The target is the DNA gyrase inhibitor GyrI from Conexibacter.

Target sequence: MTTQQPDLLAASTPPRIEERPAQPYVALHAEGDVDDFRATVDEIFPALFAWLGEHGVEPAGPPFMSYPLYEEGGRFVVDVAAPLATGAQVAGDGRARVDFLPAGRWLVYDHRGAYRATTARWEGRDLAAAHELVIAHALDNRLRFAGEQSDDGFRFEARVERYLAGPPQIDDPADWRTELAFLLAD

Starting binder sequence: MREWWQVLYEFYKNPDKATEEEKREVREMLDAPSDRLAMFLRDGRPRIRRELRKYFGPDSPFGFRR

This is the structural model for those sequences.
């Protein structure tokens, strides 16, 4: 067979550097204790789409999460975001913020697989492992992330998780596609 | 054919025009975010946080010196 059921981890390519233009987006912002993260996202993700529908703002591509915090004492900060077409005339309001993912060099990794390791099949092969893989790649290749050190962690200028394909349209987690993209320092 | 975010957008734009199939699909998208669409930040962040110290040094991607 020339078209095998791929060894899905073996089919993933290593992280790569891509030069990207600025990407406008609209987002709802949340932060809090990591123990509340799931409930918070379950609330604001539909709220983003309610806002989009109410304002007639169609996403220009896959929605994404932006995660600036790395190791800040059990806290989370997240933007739940929809990309906008270049030149879109969209104004934020008291809930939704319009902003840009910066132009520049991005370290990009295409994850194939489950979001969470809830079974042995996905142990060490979920999104958490994918984030670790990208960071380890940066270390191994002497790449620096854009961002700022803090007292007990790091704040990425942009660390993005973009959901290209997944449930319920795709049943098998092996066929789910999530892009990780981390802005690099100059 | 239609991307998942287009299905979700059209539903919220015109919920009264959604077919029963579209309503089911949207419910599944929304009912699954904690397991399917939602981020796994909790699982990833504690694990990365616990291993942060291996990223200290001159080649640190974060610029950590100590």
């Amino acid at each position: 067979m020339t078209t095998q059921q791929p060894d899905l981890l073996a089919a993933s390519t290593p992280p790569r550097i891509e030069e990207r233009p600025a990407q406008p987006y609209v987002a709802l912002h949340a932060e809090g204790d990591v123990d509340d993260f799931r409930a918070t996202v379950d609330e604001i993700f539909p709220a983003l789409f309610a806002w989009l529908g109410e304002h007639g703002v169609e996403p220009a591509g896959p929605p994404f999460m932006s995660y600036p915090l790395y190791e800040e004492g059990g806290r989370f900060v997240v933007d739940v975001a929809a990309p906008l077409a270049t030149g879109a005339q969209v104004a934020g309001d008291g809930r939704a913020r319009v902003d840009f993912l910066p132009a520049g060099r991005w370290l990009v990794y295409d994850h194939r697989g489950a979001y969470r390791a809830t079974t042995a099949r996905w142990e060490g092969r979920d999104l958490a492992a994918a984030h670790e893989l990208v960071i380890a790649h940066a270390l191994d290749n002497r790449l620096r992330f854009a961002g700022e050190q803090s007292d007990d962690g790091f704040r990425f200028e942009a660390r993005v998780e973009r959901y290209l394909a997944g449930p319920p349209q795709i049943d098998d987690p092996a066929d789910w596609r999530t892009e990780l993209a981390f802005l690099l320092a100059d | 054919m239609r991307e998942w975010w287009q299905v979700l957008y059209e539903f919220y734009k015109n919920p009264d025009k959604a077919t029963e199939e579209e309503k089911r699909e949207v419910r599944e998208m929304l009912d699954a975010p904690s397991d399917r669409l939602a981020m796994f930040l909790r699982d990833g962040r504690p694990r990365i946080r616990r291993e942060l110290r291996k990223y200290f040094g001159p080649d640190s991607p974060f610029g950590f010196r100590r």

All structures and outcomes here are computed predictions, and none has been measured in an experiment.

## Mutant 1

The starting binder, our first template, receives Y12->W, E28->L and F40->P. Y12 rests on target P46, F49 and A50, E28 on target P168, and F40 on target L127. The mutant comes out behind in the prediction and is dropped. W12 loses target P46, L28 keeps its partner, and P40 meets target E161 instead. Proline may disturb the binder's second helix, but the three effects cannot be separated.

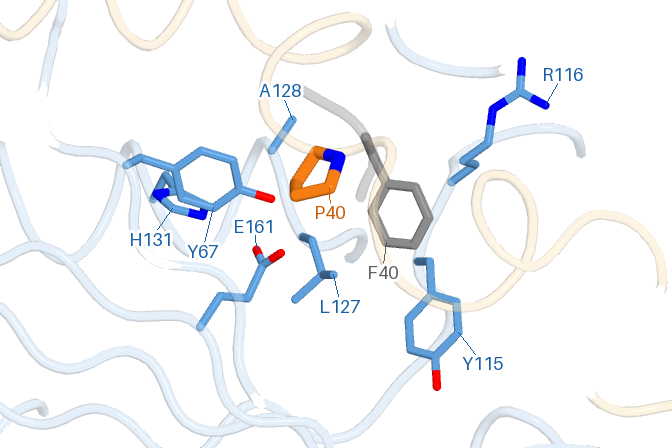
F40->P near target L127 and E161, with the old side chain gray, the new one orange and target residues blue. Only one of the repeated predictions is pictured each time, with dashes for its possible hydrogen bonds; some don't hold up in repeat predictions, and the text doesn't count them.

## Mutant 2

Y12->Q replaces the same tyrosine, alongside K13->M and F64->W. K13 grazes target G53, and F64 lies against target Q149. Predicted binding is greatly reduced, and the binder cannot be placed reliably. Glutamine may cover the target's nonpolar P46, F49 and A50 less well than an aromatic ring.

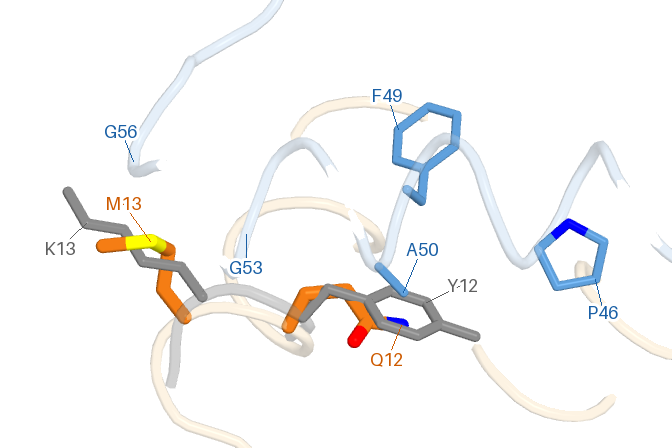
Y12->Q and K13->M beside target P46, F49, A50 and G53.

## Mutant 3

The edits are W4->F and L41->E. W4 sits against target F45, P63 and Y163 and hydrogen-bonds to target Y163 and Q169, while L41 touches target F37. The pair is predicted to be strongly deleterious, leaving no trustworthy arrangement. Phenylalanine lacks the ring NH that tryptophan offers the target's Y163 backbone, and a charge beside target F37 could also be costly.

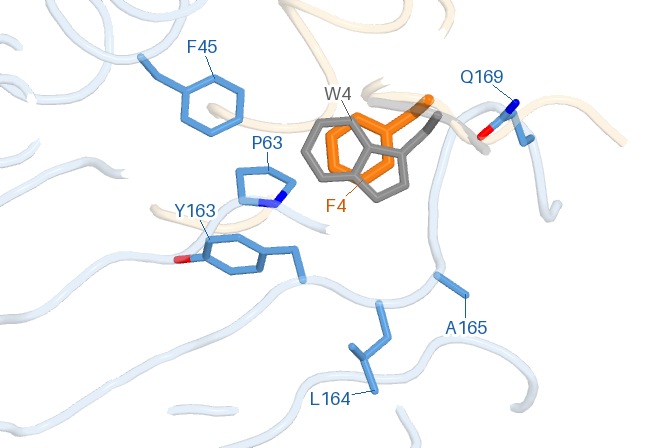
W4->F among target F45, P63 and Y163.

## Mutant 4

W4->I removes that tryptophan again, now with A38->M at a position that brushes target Y115. Predicted affinity is much lower, and the placement is again uncertain. Neither mutant isolates W4, but together they suggest that hydrophobicity alone cannot replace its broad ring and hydrogen bond.

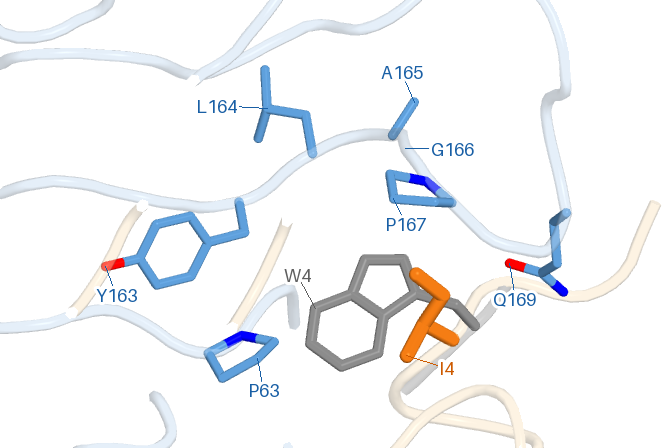
W4->I near target P63, Y163 and Q169.

## Mutant 5

M39->L and F40->A alter binder residues that touch target F37 and L127, respectively. Predicted binding is essentially unchanged, so the template stays. L39 reaches target Y67, Y70 and H131, while A40 only skims target A128. Either the phenylalanine contributes little here or leucine's new contacts compensate.

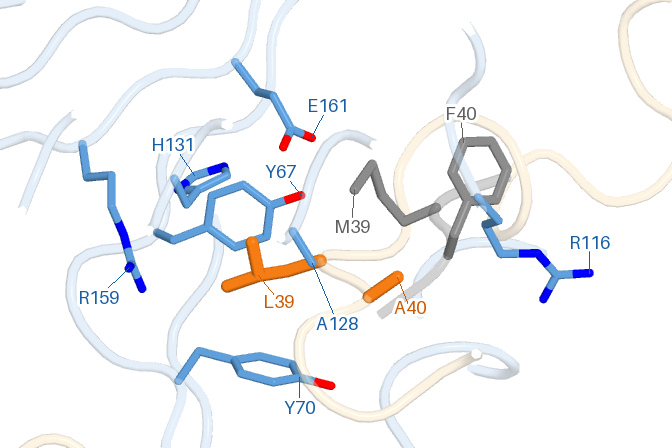
M39->L and F40->A near target Y67, Y70 and H131, with the old binder overlaid on the new pose.

## Mutant 6

This mutant combines L52->V and F64->Y. L52 contacts target Y70 and E71, and F64 target Q149. The combination is predicted to be neutral and is not kept. The binder shifts, bringing V52 to target E132 and I135 and Y64 to target F154, apparently trading one set of contacts for a comparable one.

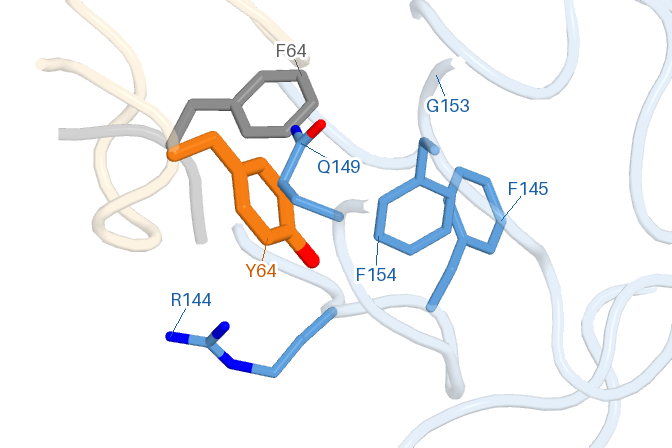
F64->Y beside target Q149 and F154.

## Mutant 7

A38->G and L52->I revisit the positions beside target Y115 and Y70, together with P61->I. P61 nestles against target A138, L139 and F145, sharing a backbone hydrogen bond with the last. Predicted affinity is lower. I61 retains only target L139, I52 moves to target E132 and I135, and G38 grazes target R116. Proline may have shaped the binder's loop for that bond, and glycine may loosen its helix.

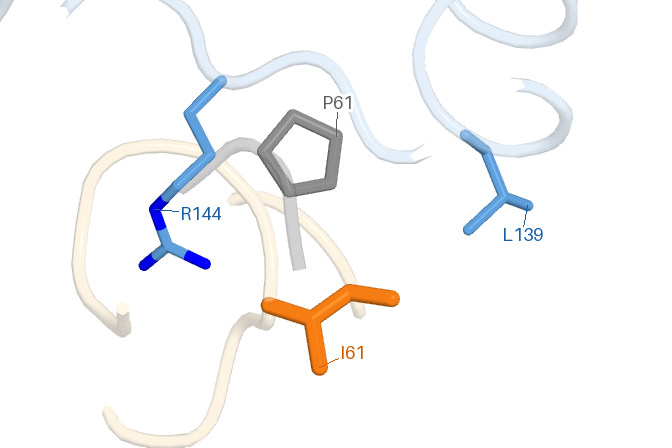
P61->I near target L139 and R144, with the old binder overlaid on the new pose.

## Mutant 8

L37->Y and S60->T change residues in only marginal contact with target Y163 and R144, respectively. The mutant falls far behind in the prediction, with no dependable pose. Such light original contacts do not explain so large a loss.

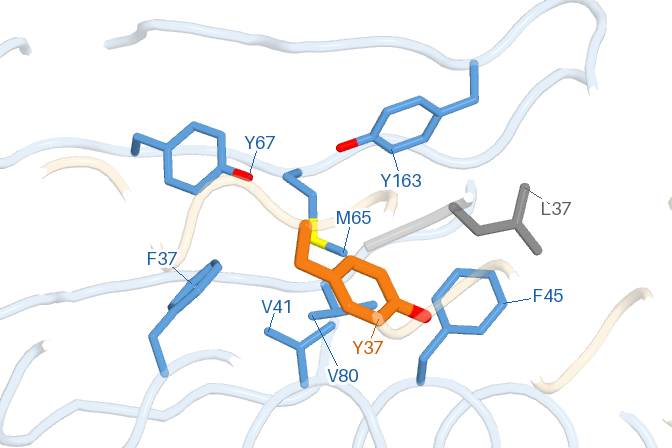
L37->Y near target F45, M65 and Y163, with the mutant laid onto the template's pose.

## Mutant 9

The edits are M29->F, R36->P and E51->V. M29 touches target P168 and R36 target Y115, while E51 has no consistent partner. This mutant comes out ahead in the prediction and becomes the template. In a shifted pose, F29 covers target P168 and Q169, P36 meets target P167, and V51 settles on target A128, H131 and E132. Valine plausibly suits this target helix by adding nonpolar contact and removing a negative charge near its E132, though any of the three edits may be responsible.

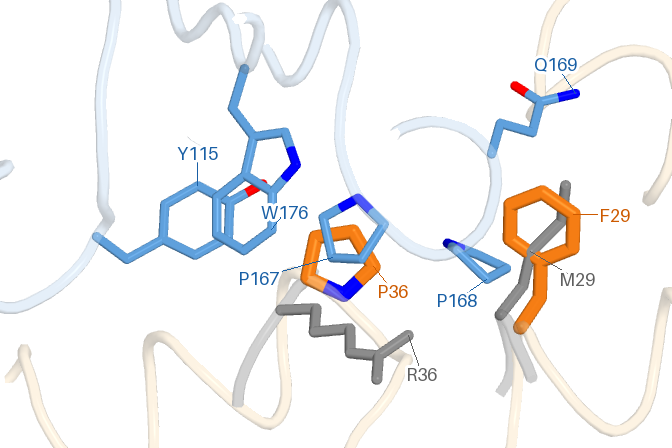
R36->P and M29->F near target Y115, P167, P168 and Q169.

## Mutant 10

The new template receives L8->W and F56->W. L8 touches target F45 and F49, and F56 sits among target Y70, I135, F145, F154 and F156. Predicted binding is reduced. W8 keeps its partners, but the binder moves and W56 ends up against target Q149 and G153. The larger ring probably fits poorly in that hydrophobic cluster.

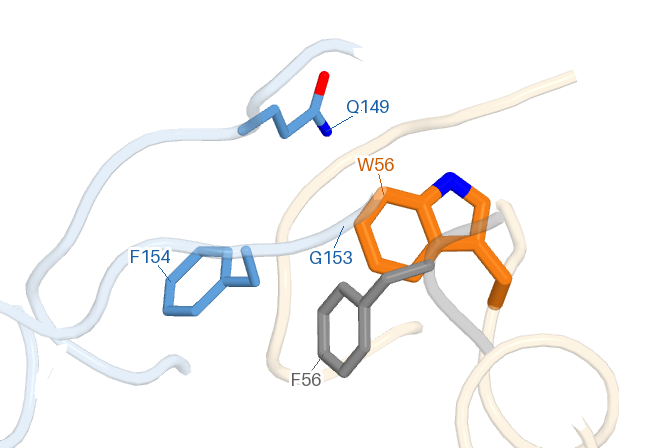
F56->W by target Q149, G153 and F154, with the old binder overlaid on the new pose.

## Mutant 11

L37->W and L41->N replace leucines lying on target F45 and V41, respectively. Predicted affinity is about the same, and neither edit is kept. In a shifted pose, W37 contacts target F37, R38, V41 and M65, while N41 has no steady partner and binder W4 and W5 each lose a hydrogen bond. Gains and losses may cancel.

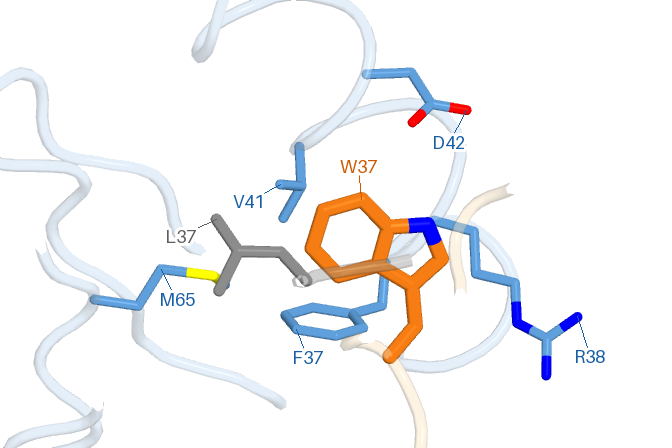
L37->W among target F37, R38, V41 and M65, with the old binder overlaid on the new pose.

## Mutant 12

Next come R2->K and P33->L. The backbone of R2 hydrogen-bonds to target Q169, and P33 makes no lasting contact. The pair is predicted to be beneficial and joins the template. K2 keeps the bond, L33 brushes target P168, and binder A38 and M39 gain contact with target R38 and R116. The edited residues' own contacts explain little, but removing a proline may steady the second helix.

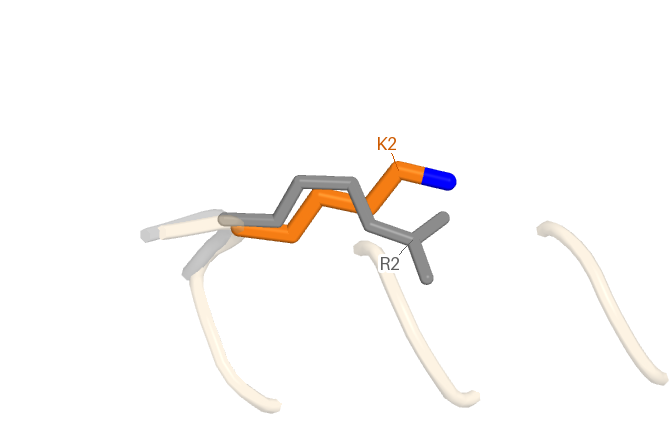
R2->K, with no target residue close enough to be drawn.

## Mutant 13

F29->I is paired with S34->A. F29 lies on target P168 and Q169, while S34 skims target R38, V41 and D42. Predicted binding is improved, and both edits are carried forward. I29 keeps target P168, A34 grazes target V41, and binder E28, L30 and A32 gain contact with target P168, F45 and P167, respectively. A smaller side chain at 29 and a helix-favoring alanine may help this stretch settle, although binder F40 loses target Y115 and L127.

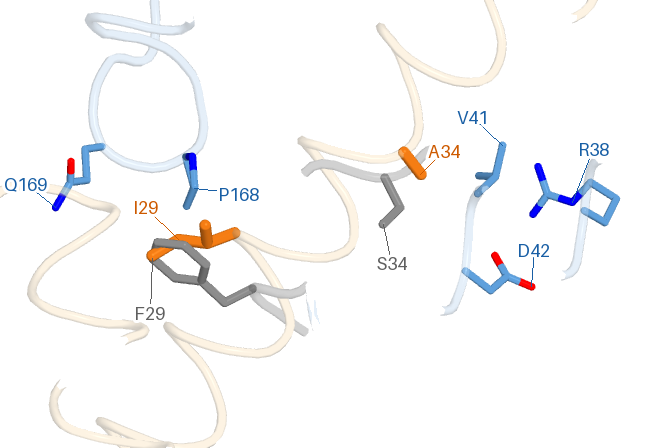
F29->I and S34->A near target V41, D42 and P168.

## Mutant 14

The edits are K13->Q and E28->G. K13 lightly touches target G53 and G56, and E28 leans on target P168. The mutant comes out behind in the prediction. Q13 remains peripheral, G28 hardly reaches target P168, and binder Y9 loses its hydrogen bond to target G56. Glycine may cost both contact and helix stability.

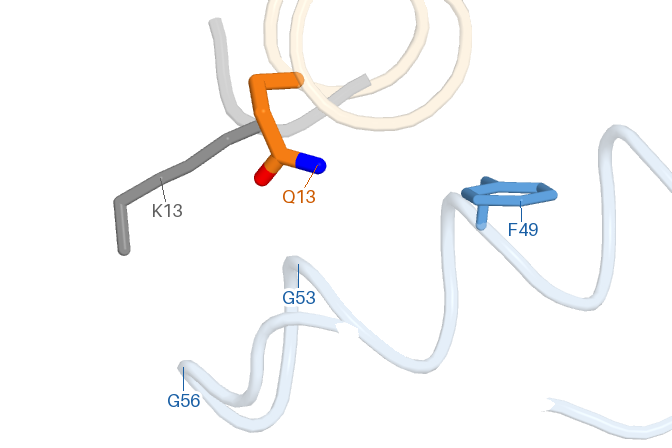
K13->Q beside target F49, G53 and G56.

## Mutant 15

Here Y9->F accompanies F62->L. Y9 lies along target F49, L52, G53 and G56 through P59, hydrogen-bonding to the G56 backbone. F62 covers target L139 and R142 through R144. The pair is predicted to be deleterious. F9 loses the bond and target F49, while L62 loses target L139 and L143 but gains a backbone bond to target R144. The missing hydroxyl, the smaller loop residue or both could account for the drop.

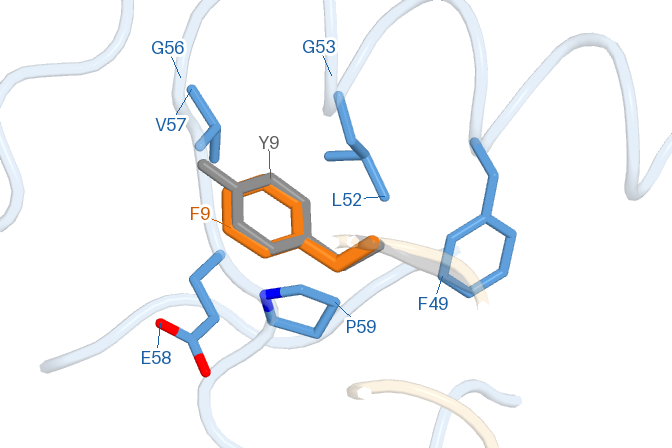
Y9->F along target F49, G56 and P59.

## Mutant 16

D43->N and F62->Y change an aspartate that forms a salt bridge with target R116 and the same loop phenylalanine. Predicted affinity is much lower. N43 scarcely reaches target R116, and Y62 keeps only target L139. Asparagine cannot sustain the charge pairing, which may compound the lost loop contacts.

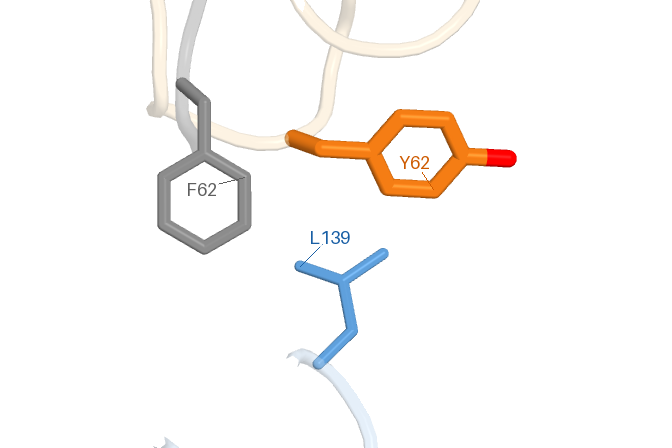
F62->Y beside target L139, with the old binder overlaid on the new pose.

## Mutant 17

The edits are L37->F, L41->M and Y55->L. L37 touches target V41, F45 and M65, and L41 target F37 and F76. Y55 rests among target I135, A138, L139 and F145 and hydrogen-bonds to the target backbone at L143 and F145. Predicted binding is sharply reduced. Binder F37 and M41 still find hydrophobic partners, but L55 keeps only target L139, making the lost tyrosine the likeliest cause.

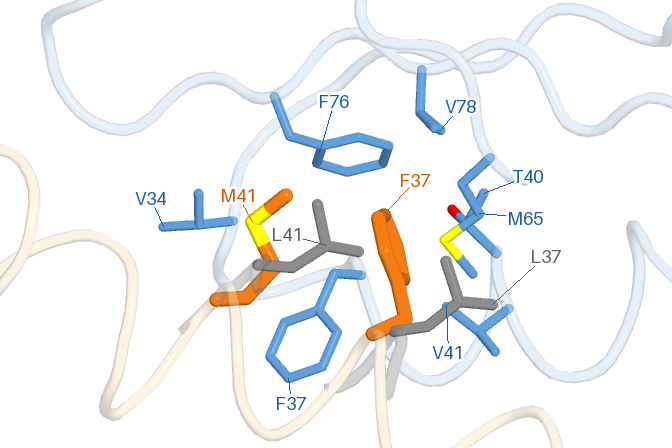
L37->F and L41->M among target F37, V41, M65 and F76.

## Mutant 18

Y55->F and F62->L change the two rings beside target L139 and L143. The mutant comes out far behind in the prediction. F55 loses both hydrogen bonds and touches only target L139, and L62 has no stable contact. F62->L also appears in the milder loss of mutant 15, which suggests, without isolating it, that the Y55 hydroxyl holds this region in place.

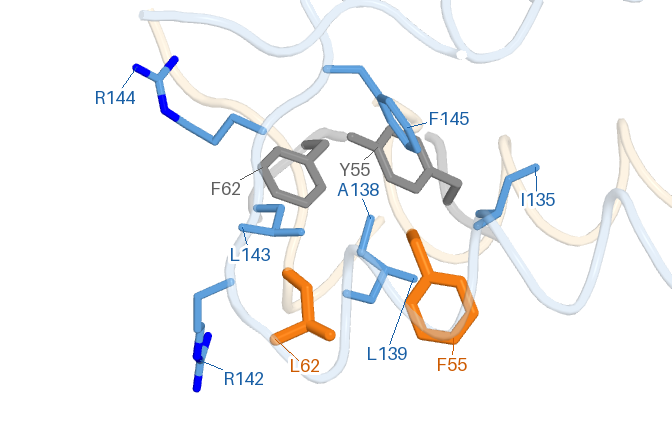
Y55->F and F62->L near target L139, L143 and F145.

## What the predictions favor

The best design is mutant 13, which comes out far ahead of the start in the prediction and has a confidently modelled interface. Relative to the start, it carries R2->K, M29->I, P33->L, S34->A, R36->P and E51->V.

Final binder sequence: MKEWWQVLYEFYKNPDKATEEEKREVREILDALADPLAMFLRDGRPRIRRVLRKYFGPDSPFGFRR

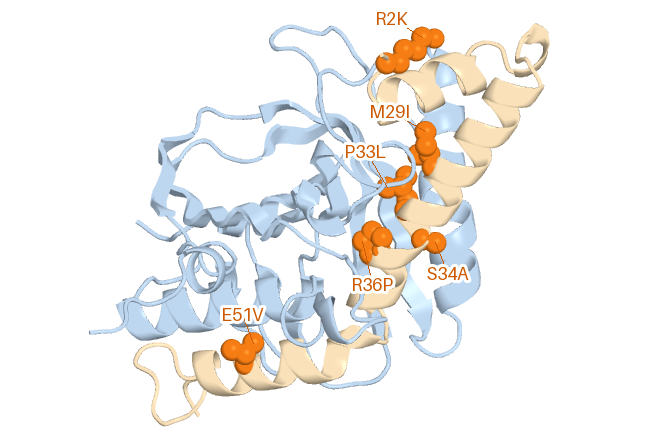
The final complex, with the target pale blue, the binder pale orange and side chains that differ from the start as orange spheres.

Because every mutant combines edits, preferences at single positions are inferences. The predictions favor aromatic residues that both cover nonpolar surface and hydrogen-bond to the target's backbone. In the binder's first helix, W4, W5 and Y9 surround target F49 and bond to target Y163, G61 and G56, with L8 and Y12 adding contact. In its third helix, Y55 does similar work at target L143 and F145, supported by nonpolar V51 and L52 on target I135, F56 on target Y70 and F154, and the loop's F62 on target L139.

Between these anchors, the predictions favor modestly sized nonpolar side chains in the second helix: I29 on target P168, L33 and L37 on target F45, a small A34, and P36 on target Y115 and Y163. They also favor complementary charges, with binder D35 and D43 facing target R116 and binder R47 facing target D126 and E132. Binder positions 39, 40, 52 and 64 tolerate some change, at least in the starting design.

The predictions argue against replacing W4, Y12 or F62, removing the hydroxyl of Y9 or Y55, enlarging F56, neutralizing D43, or putting glycine in the second helix. Proline depends on its position: predicted binding improves in mutants that add it at 36 or remove it at 33, and is reduced in the one that adds it at 40.